Editing a Minibinder Against a Bacterial Reductase Domain Protein

The target is a bacterial pyrroline-5-carboxylate reductase catalytic N-terminal domain-containing protein: MKNMKIGIIGAGAIGLAFAKTAATTGHQVTISNSRGPASLKAIADALPGVTADTVTAAAQADIIMLAIPWKHLDAATAGLPDLSGKIVLDPTNPVIMPGFILPDLGGKTSSEIVAEKVPGANVVKVFNTLQPSLITTNPQQHGGRRVVFYSGDSKNAKAVTHRLLESMGFAGIDLGGLVQGGRMQHFPGGPLAGLHLVQY

The starting design is a 79-residue minibinder: LPGFTPEQLEEIRREVEARARALAEVIAEQVEGGDTRRFLLRMPPPQPDSDDEDDRPILPVEVLMEISRDDIDIDIRFV

A model of the two together, with the target as the first chain:
């Protein structure tokens, strides 16, 4: 499996779970947040293969994950360099905490909104239906492999995402385009929310 | 099952079957001719109005799915 350079924007539970698992697999991982790399140094030092750096540096990676709470989506994406042509992994859910507030999406799926914030990027919705603990748990379960769903409109971005998931030991399942698959992956309340699925 | 009425179990079965079938239909579109894929599925109750997502219990069901291009076999077992 060829090593990938992965940049992660946001260092909450999902971002760190993904960083740890991807680095353990052997990928080069850069984590970042809005406060700067010094704020993440202790975390990065504790995770072999993970480097803390600026958002701009993380955005230079081959694959970029937007591990950003929904309430900060606008501010975080406004500060990004141009991501045209990049593969962007969207694990976000349209939920505002505290209070479990469900914003009005105006008839769009949440990943369509994310795609508008990063024009020209090849967005893949992935990891939004798994609790962070399941991302770091051994994907080999019950004699099979834990499934991770993904959706997107770029065949190449999905092929790279699928290879990434396989390298980490997951069984990837392509749910189709970002609208069709995004409706299935929607959290809360979508049909795939919180599923524990193992492929044999 | 303890704590569930027959009406509740039937509602669980209907909800689980609907969710499993929707997923199985998407998977079946991607299975190549001659191939069969097998899955074990567990799921929590439908999303409540709650912020405690990591602690939601899994429903007392296991769903065994055997999916090919031409056939979807779904077996729901209460556990």
């Amino acid at each position: 499996m060829k090593n990938m350079k992965i940049g992660i924007i946001g260092a909450g539970a999902i971002g760190l779970a993904f960083a740890k698992t991807a680095a353990t697999t052997g990928h080069q991982v850069t984590i970042s947040n809005s406060r700067g790399p010094a704020s993440l140094k202790a975390i990065a030092d504790a995770l072999p293969g993970v480097t803390a750096d600026t958002v701009t540096a993380a955005a230079q990676a081959d694959i970029i994950m937007l591990a950003i709470p929904w309430k900060h989506l606008d501010a975080a994406t406004a500060g990004l360099p141009d991501l045209s042509g990049k593969i962007v992994l969207d694990p976000t859910n349209p939920v505002i905490m505290p209070g479990f507030i469900l914003p009005d999406l105006g008839g769009k799926t949440s990943s369509e909104i994310v795609a508008e914030k990063v024009p020209g990027a090849n967005v893949v919705k992935v990891f939004n239906t798994l609790q962070p603990s399941l991302i770091t748990t051994n994907p080999q379960q019950h004699g099979g492999r834990r499934v991770v769903f993904y959706s997107g409109d770029s065949k190449n971005a999905k092929a790279v995402t699928h290879r990434l998931l396989e390298s980490m030991g997951f069984a990837g399942i392509d749910l189709g385009g970002l609208v069709q698959g995004g409706r299935m992956q929607h959290f809360p309340g979508g049909p795939l929310a919180g599923l524990h699925l193992v492929q044999y | 099952l303890p704590g569930f009425t027959p009406e509740q179990l039937e509602e669980i079965r209907r909800e689980v079957e609907a969710r499993a079938r929707a997923l199985a239909e998407v998977i079946a579109e991607q299975v190549e001719g001659g191939d069969t894929r097998r899955f074990l599925l567990r799921m929590p109750p439908p999303q409540p109005d709650s912020d405690d997502e990591d602690d939601r219990p899994i429903l007392p069901v296991e769903v065994l799915m055997e999916i090919s291009r031409d056939d979807i076999d779904i077996d729901i077992r209460f556990v």

The binder's first helix covers a hydrophobic target patch around Phe149, Ile173 and Leu192. Its first strand pairs with the target's backbone at Val198 and Tyr200, and the following loop reaches toward target Gln131 and Phe187. All structures and binding outcomes here are computed, not measured.

Each candidate modifies the incumbent, the best design so far. Edited residues belong to the binder, and the partners they contact belong to the target.

Problem 1. Loop residue Met43 rests against target Leu195. Where does M43Q stand relative to the incumbent in predicted binding?

Solution. Behind it. Gln43 finds no steady partner and the binder shifts, suggesting that in this loop a polar amide replaces methionine's hydrophobic contact poorly.

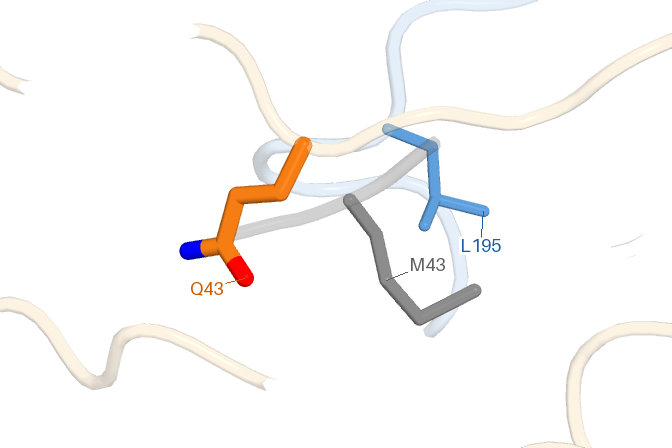
M43Q beside target Leu195, with the old side chain gray, the new one orange and target residues blue. Each close-up shows one of several predicted models, with close polar atoms joined by dashes; the text counts only contacts that most of the models share.

Problem 2. Does M43F, at the same contact with Leu195, bring about stronger predicted binding?

Solution. No, it weakens greatly. Phe43 still touches Leu195, but binder Glu53 and Ile58 lose contacts. A rigid ring may fit this loop less easily than flexible methionine.

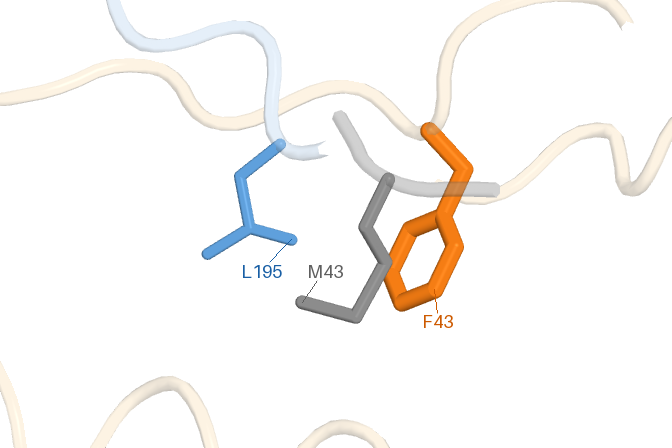
M43F beside target Leu195.

Problem 3. Binder Leu40 touches His142 and Tyr200 and pairs backbones with Val198, Arg42 pairs with His196, and Arg56 grazes Phe187 and Gly194. Could L40H/R42M/R56H give a tighter hold?

Solution. No, the modelled hold is looser. Both backbone pairings survive and His40 hydrogen-bonds to Tyr200, but it leaves His142, and His56 has no steady partner. Any of the edits could be responsible.

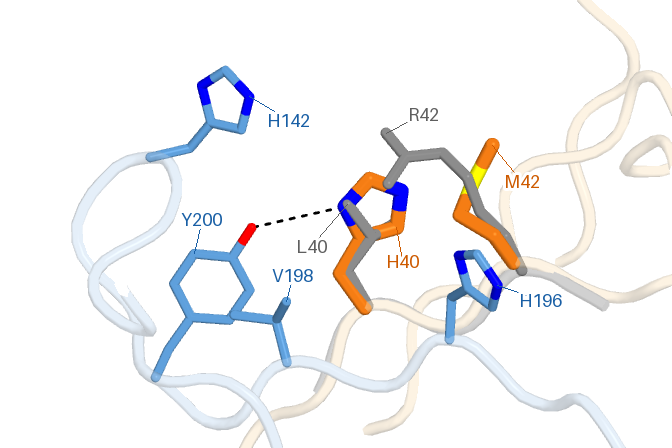
L40H/R42M with target His142, His196, Val198 and Tyr200.

Problem 4. Loop residue Glu53 lies against Phe187, and its backbone hydrogen-bonds to Gln131. If the binder carried E53P, would binding get stronger?

Solution. Yes, it is predicted to, and E53P enters the incumbent. Pro53 has no steady target contact at this stage, so contacts do not explain the gain. Proline may restrict the loop to a useful shape.

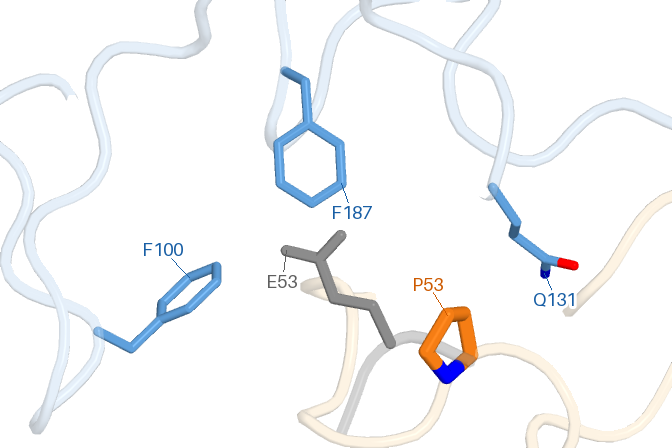
E53P with target Phe100, Gln131 and Phe187.

Problem 5. With Pro53 in place, binder Met43 still meets Leu195. Does M43Q lose affinity in this setting?

Solution. Yes, much predicted affinity is lost. Gln43 only brushes Gly194, the pose moves, and binder Pro44 and Ile58 lose contacts. Hydrogen bonds gained by binder Arg19 apparently cannot compensate.

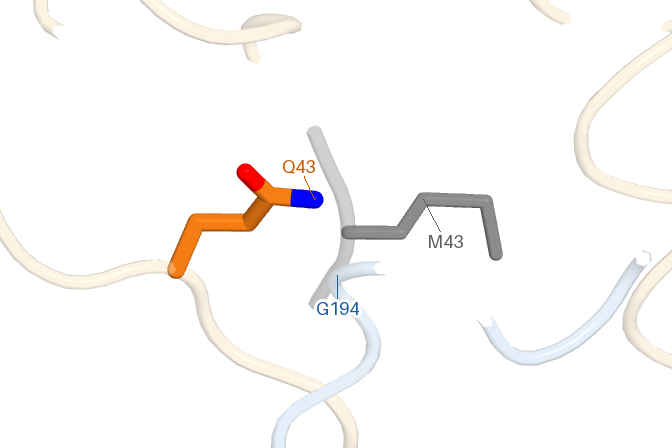
M43Q near target Gly194, with the old binder laid onto the new pose.

Problem 6. Helix residue Arg19 skims Ala193 and Leu195, loop residue Ile58 touches His196, and second-strand Val61 has no steady partner. Is R19N/I58T/V61I enhancing, neutral or detrimental for affinity?

Solution. Strongly detrimental, by prediction. Asn19 touches Pro191, while neither Thr58 nor Ile61 engages the target. Shorter side chains at 19 and 58 may sacrifice useful reach, though no edit is tested alone.

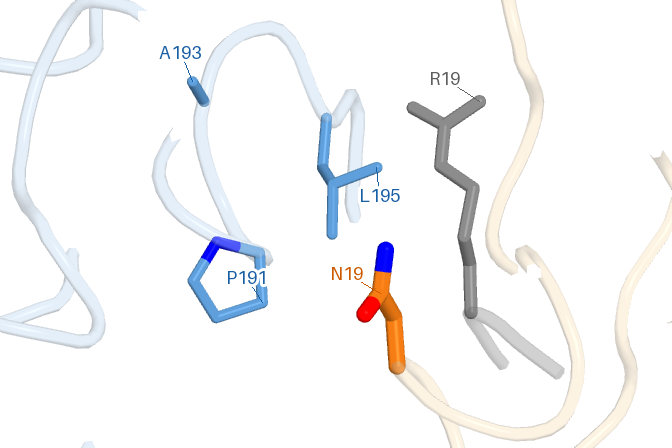
R19N with target Pro191, Ala193 and Leu195.

Problem 7. Strand residue Leu40 pairs with Val198 and touches Tyr200, while loop residue Asp54 grazes Gln131. Where does L40S/D54R stand against the incumbent?

Solution. Ahead in predicted binding, so both edits are kept. Ser40 preserves the strand contacts, Arg54 lies against Phe187, and binder Pro53 reaches Pro188. Backbone pairing needs no large side chain, and arginine can sit well against an aromatic ring, so either edit may help.

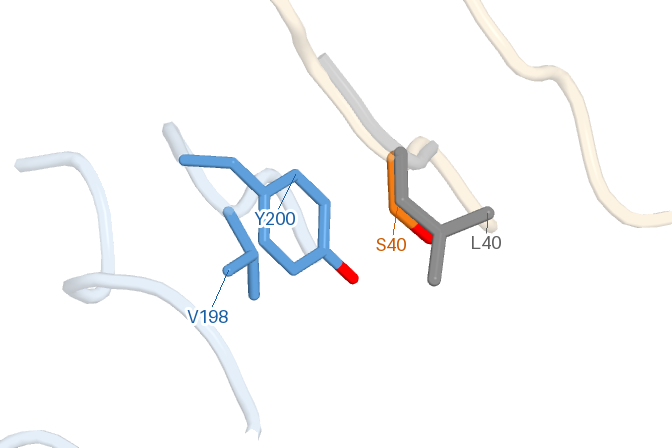
L40S with target Val198 and Tyr200.

Problem 8. Helix residue Leu23 contacts Phe149 and Leu197; in the loop, Met43 now only brushes Leu195 and Pro44 meets Gly194. Does L23I/M43Q/P44E bring about stronger binding?

Solution. Yes, stronger binding is predicted, and this becomes the incumbent. In a shifted pose, Ile23 contacts Phe149 and Leu192, Glu44 hydrogen-bonds to Ser133 and touches Leu134, and binder Arg19 bonds to the backbone of Pro191 and Ala193. Gln43 has no steady partner. The accompanying edits may offset its cost, or methionine's faded contact may have become dispensable.

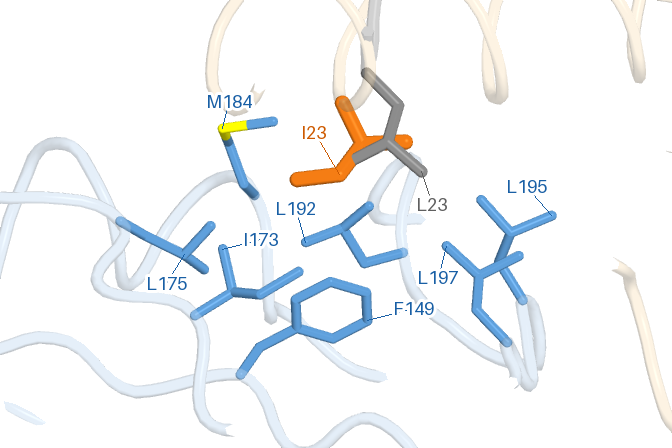
L23I amid target Phe149, Leu192, Leu197 and their neighbours.

Problem 9. Loop residue Asp51 makes glancing contact with Met97. Could D51L tighten the hold?

Solution. No, the computed hold is far looser. Leu51 finds no steady partner, and binder Arg42 loses its backbone hydrogen bond to Arg146. A hydrophobic side chain with nothing to cover may unsettle the loop.

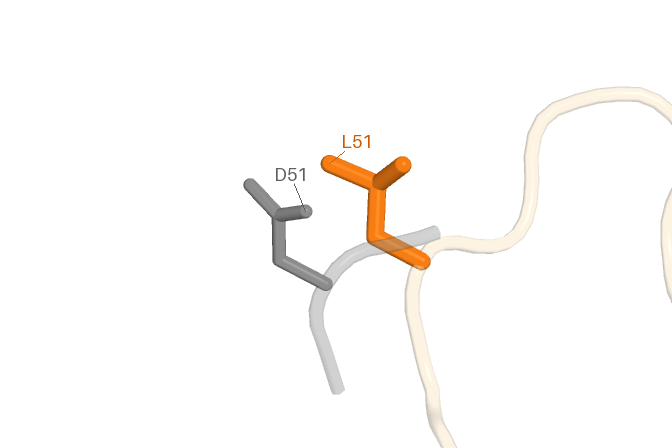
D51L, with no target residue close enough to be drawn.

Problem 10. Helix residue Ala20 grazes Leu195, and strand residue Phe39 sits against Val147, Ile173 and Gln199. With A20M/F39Y, would binding get stronger?

Solution. No, it is expected to weaken. Met20 reaches Leu195 and Leu197, and Tyr39 adds a hydrogen bond to Gln199, but the binder's loop loses hydrogen bonds to Arg146 and Ser133. Extra bulk may disturb the fit elsewhere.

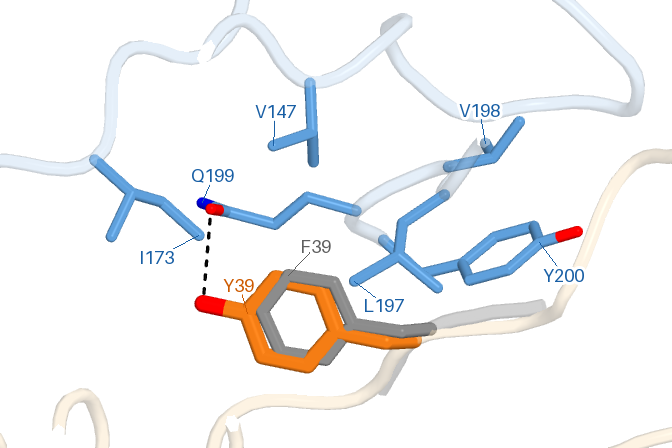
F39Y with target Val147, Ile173 and Leu197 through Tyr200.

Problem 11. Helix residue Gln8 has no steady target contact, and binder Phe39 sits as before. Does Q8E/F39Y lose affinity?

Solution. No, predicted affinity is roughly preserved, and the incumbent stays. Tyr39 again bonds to Gln199 without evident benefit. Tyrosine thus seems tolerated, pointing to A20M as the likelier liability in the previous candidate.

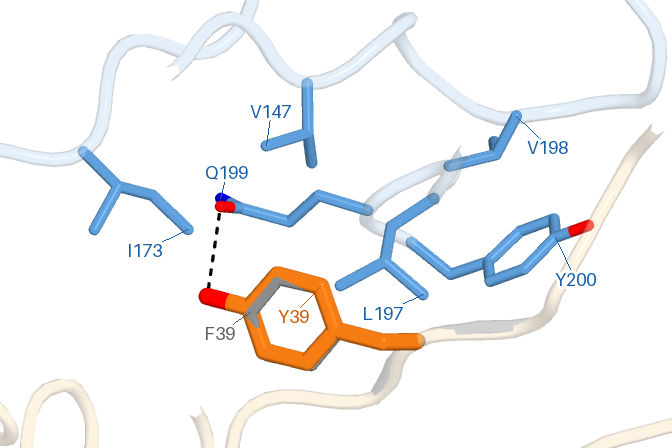
F39Y beside target Val147, Ile173, Gln199 and nearby residues.

Problem 12. Binder Phe39 contacts Val147, Ile173 and Gln199. Loop residue Arg42 touches His142 and Val198 and bonds through its backbone to Arg146 and His196, while Asp52 meets Pro132. How would you classify the effect of F39V/R42E/D52T on affinity?

Solution. Strongly detrimental in the model. The pose shifts, Val39 trades Val147 and Ile173 for Leu197, and Thr52 meets Phe187. Glu42 forms a salt bridge with Arg146, perhaps too little to repay the lost aromatic packing.

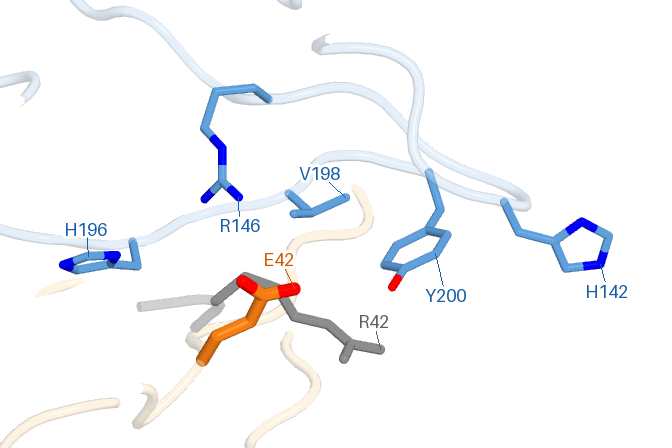
R42E with target His142, Arg146, His196, Val198 and Tyr200.

Problem 13. In the binder's loop, the Pro45 backbone bonds to Gln131, Pro53 now nestles against Val95, Met97, Phe100 and Phe187, and Arg56 touches Phe187. Where does P45D/P53Y/R56H stand?

Solution. Behind the incumbent in predicted binding. Tyr53 keeps those partners and hydrogen-bonds to Asn93, and His56 bonds to His196, but Asp45 disengages. Removing both prolines may leave the loop too flexible.

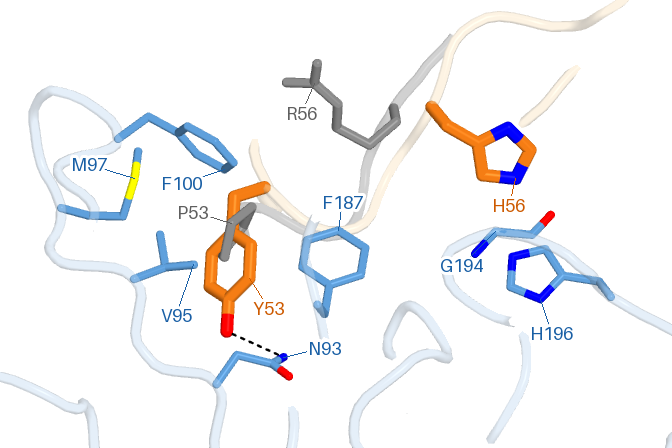
P53Y/R56H with target Asn93, Val95, Met97, Phe100, Phe187, Gly194 and His196.

Problem 14. Strand residue Arg37 scarcely reaches Gln199. Does R37F bring about stronger binding?

Solution. No, predicted binding weakens sharply. Phe37 is equally marginal, so its own contacts do not explain the drop. Contacts lost by binder Leu41 and Arg42 suggest an effect farther along the strand.

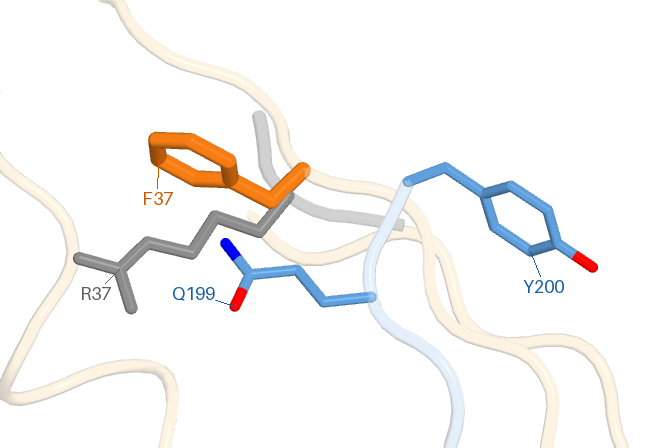
R37F with target Gln199 and Tyr200.

Problem 15. Helix residue Ile27 touches Ile173, strand residue Leu41 covers Leu195 and His196, and loop residue Asp55 hydrogen-bonds to Gln131. Could I27V/L41K/D55E give a tighter hold?

Solution. No, a far looser one is predicted. Val27, Lys41 and Glu55 still touch Ile173, Leu195 and Gln131 respectively, but that hydrogen bond disappears, as does binder Arg42's pairing with His196. Placing a charge against hydrophobic Leu195 is one plausible cost.

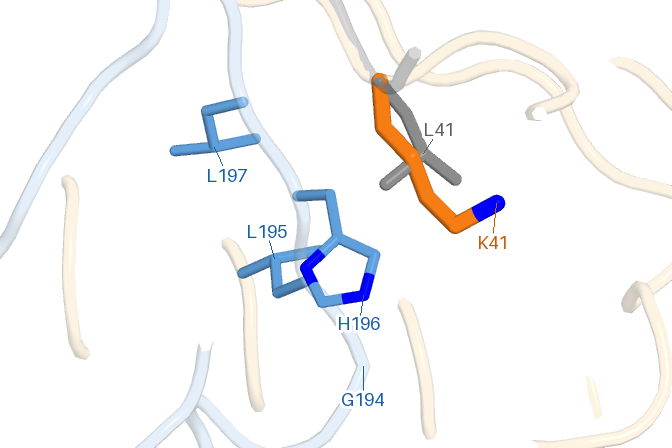
L41K with target Gly194 through Leu197.

Problem 16. Binder Ile23 contacts Phe149 and Leu192, Leu41 contacts Leu195 and His196, and Glu44 engages Ser133 and Leu134. If the binder carried I23H/L41N/E44L, would binding strengthen?

Solution. No, modelled binding weakens. His23 adds contacts, including a hydrogen bond to the Leu192 backbone, Asn41 retains only Leu195, and Leu44 trades the Ser133 hydrogen bond for a backbone bond to Gln131. Burying polar groups at 23 and 41 may cost more than these contacts return.

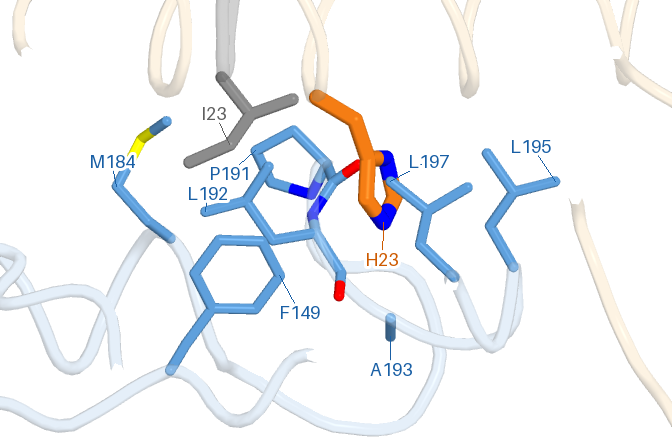
I23H with target Phe149, Leu192, Leu195, Leu197 and their neighbours.

Problem 17. Helix residue Ile27 rests on Ile173. Does I27F lose affinity?

Solution. Yes, the predicted loss is large. No reliable pose emerges, so the new contacts are unknown. The ring may be too bulky for the space between helix and target.

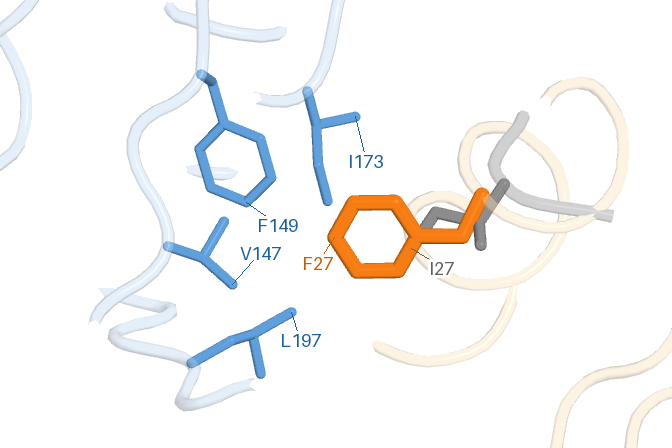
I27F laid onto the earlier design's pose, with target Val147, Phe149, Ile173 and Leu197.

Problem 18. Strand residue Arg38 pairs backbones with Tyr200; in the loop, Glu44 engages Ser133 and Leu134, and Asp52 touches Pro132. Is R38M/E44Q/D52N enhancing, neutral or detrimental?

Solution. Detrimental to predicted affinity. Met38 keeps the pairing, and Gln44 hydrogen-bonds to the backbone of Thr129, Gln131, Gly194 and Leu195. However, Asn52 disengages and binder Gln30 loses its bond to Asp174, so losses elsewhere may outweigh the local gains.

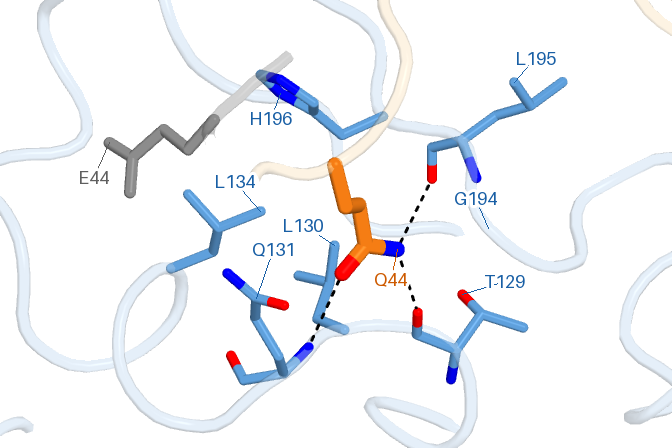
E44Q with target Thr129, Gln131, Leu134, Gly194 and Leu195, the old binder laid onto the new pose.

The best design is candidate 8, carrying L23I/L40S/M43Q/P44E/E53P/D54R. Its interface is confidently modelled, and its predicted binding is far better than the starting design's.

Its sequence is: LPGFTPEQLEEIRREVEARARAIAEVIAEQVEGGDTRRFSLRQEPPQPDSDDPRDRPILPVEVLMEISRDDIDIDIRFV

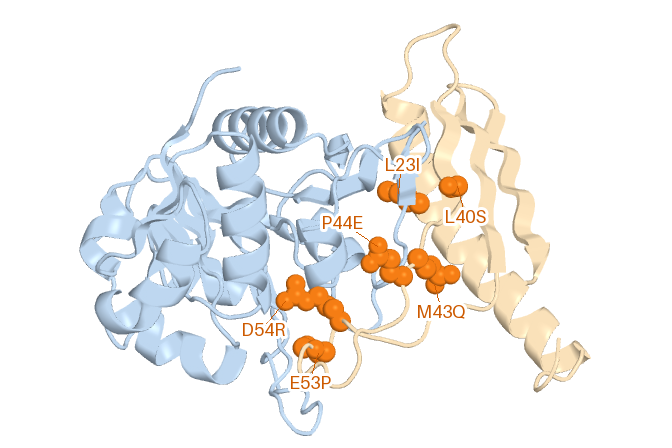
The final complex, with the target pale blue, the binder pale orange and side chains that differ from the start as orange spheres.

The predictions favor moderately sized aliphatic side chains at binder positions 23, 26 and 27, covering target Phe149, Leu192, Leu175, Met184 and Ile173, flanked by binder Arg19 and Gln30 bonding to the target's backbone. They also favor intact backbone pairing at binder positions 38, 40 and 42, an aromatic ring at 39 and a hydrophobic residue at 41. Serine suffices at 40.

In the binder's loop, the favored combination has Glu44 bonding to target Ser133, proline at 53 beside target Met97 and Phe100, and Arg54 lying against target Phe187 while bonding to the backbone of Phe127 and Asn128. Among these gains, only the proline's is isolated.

The predictions disfavor phenylalanine at binder positions 27, 37 and 43, leucine at 51, and glutamine at 43 while methionine there still sits firmly against target Leu195. Less directly, they argue against bulk at 20 and polar side chains at 23 and 41.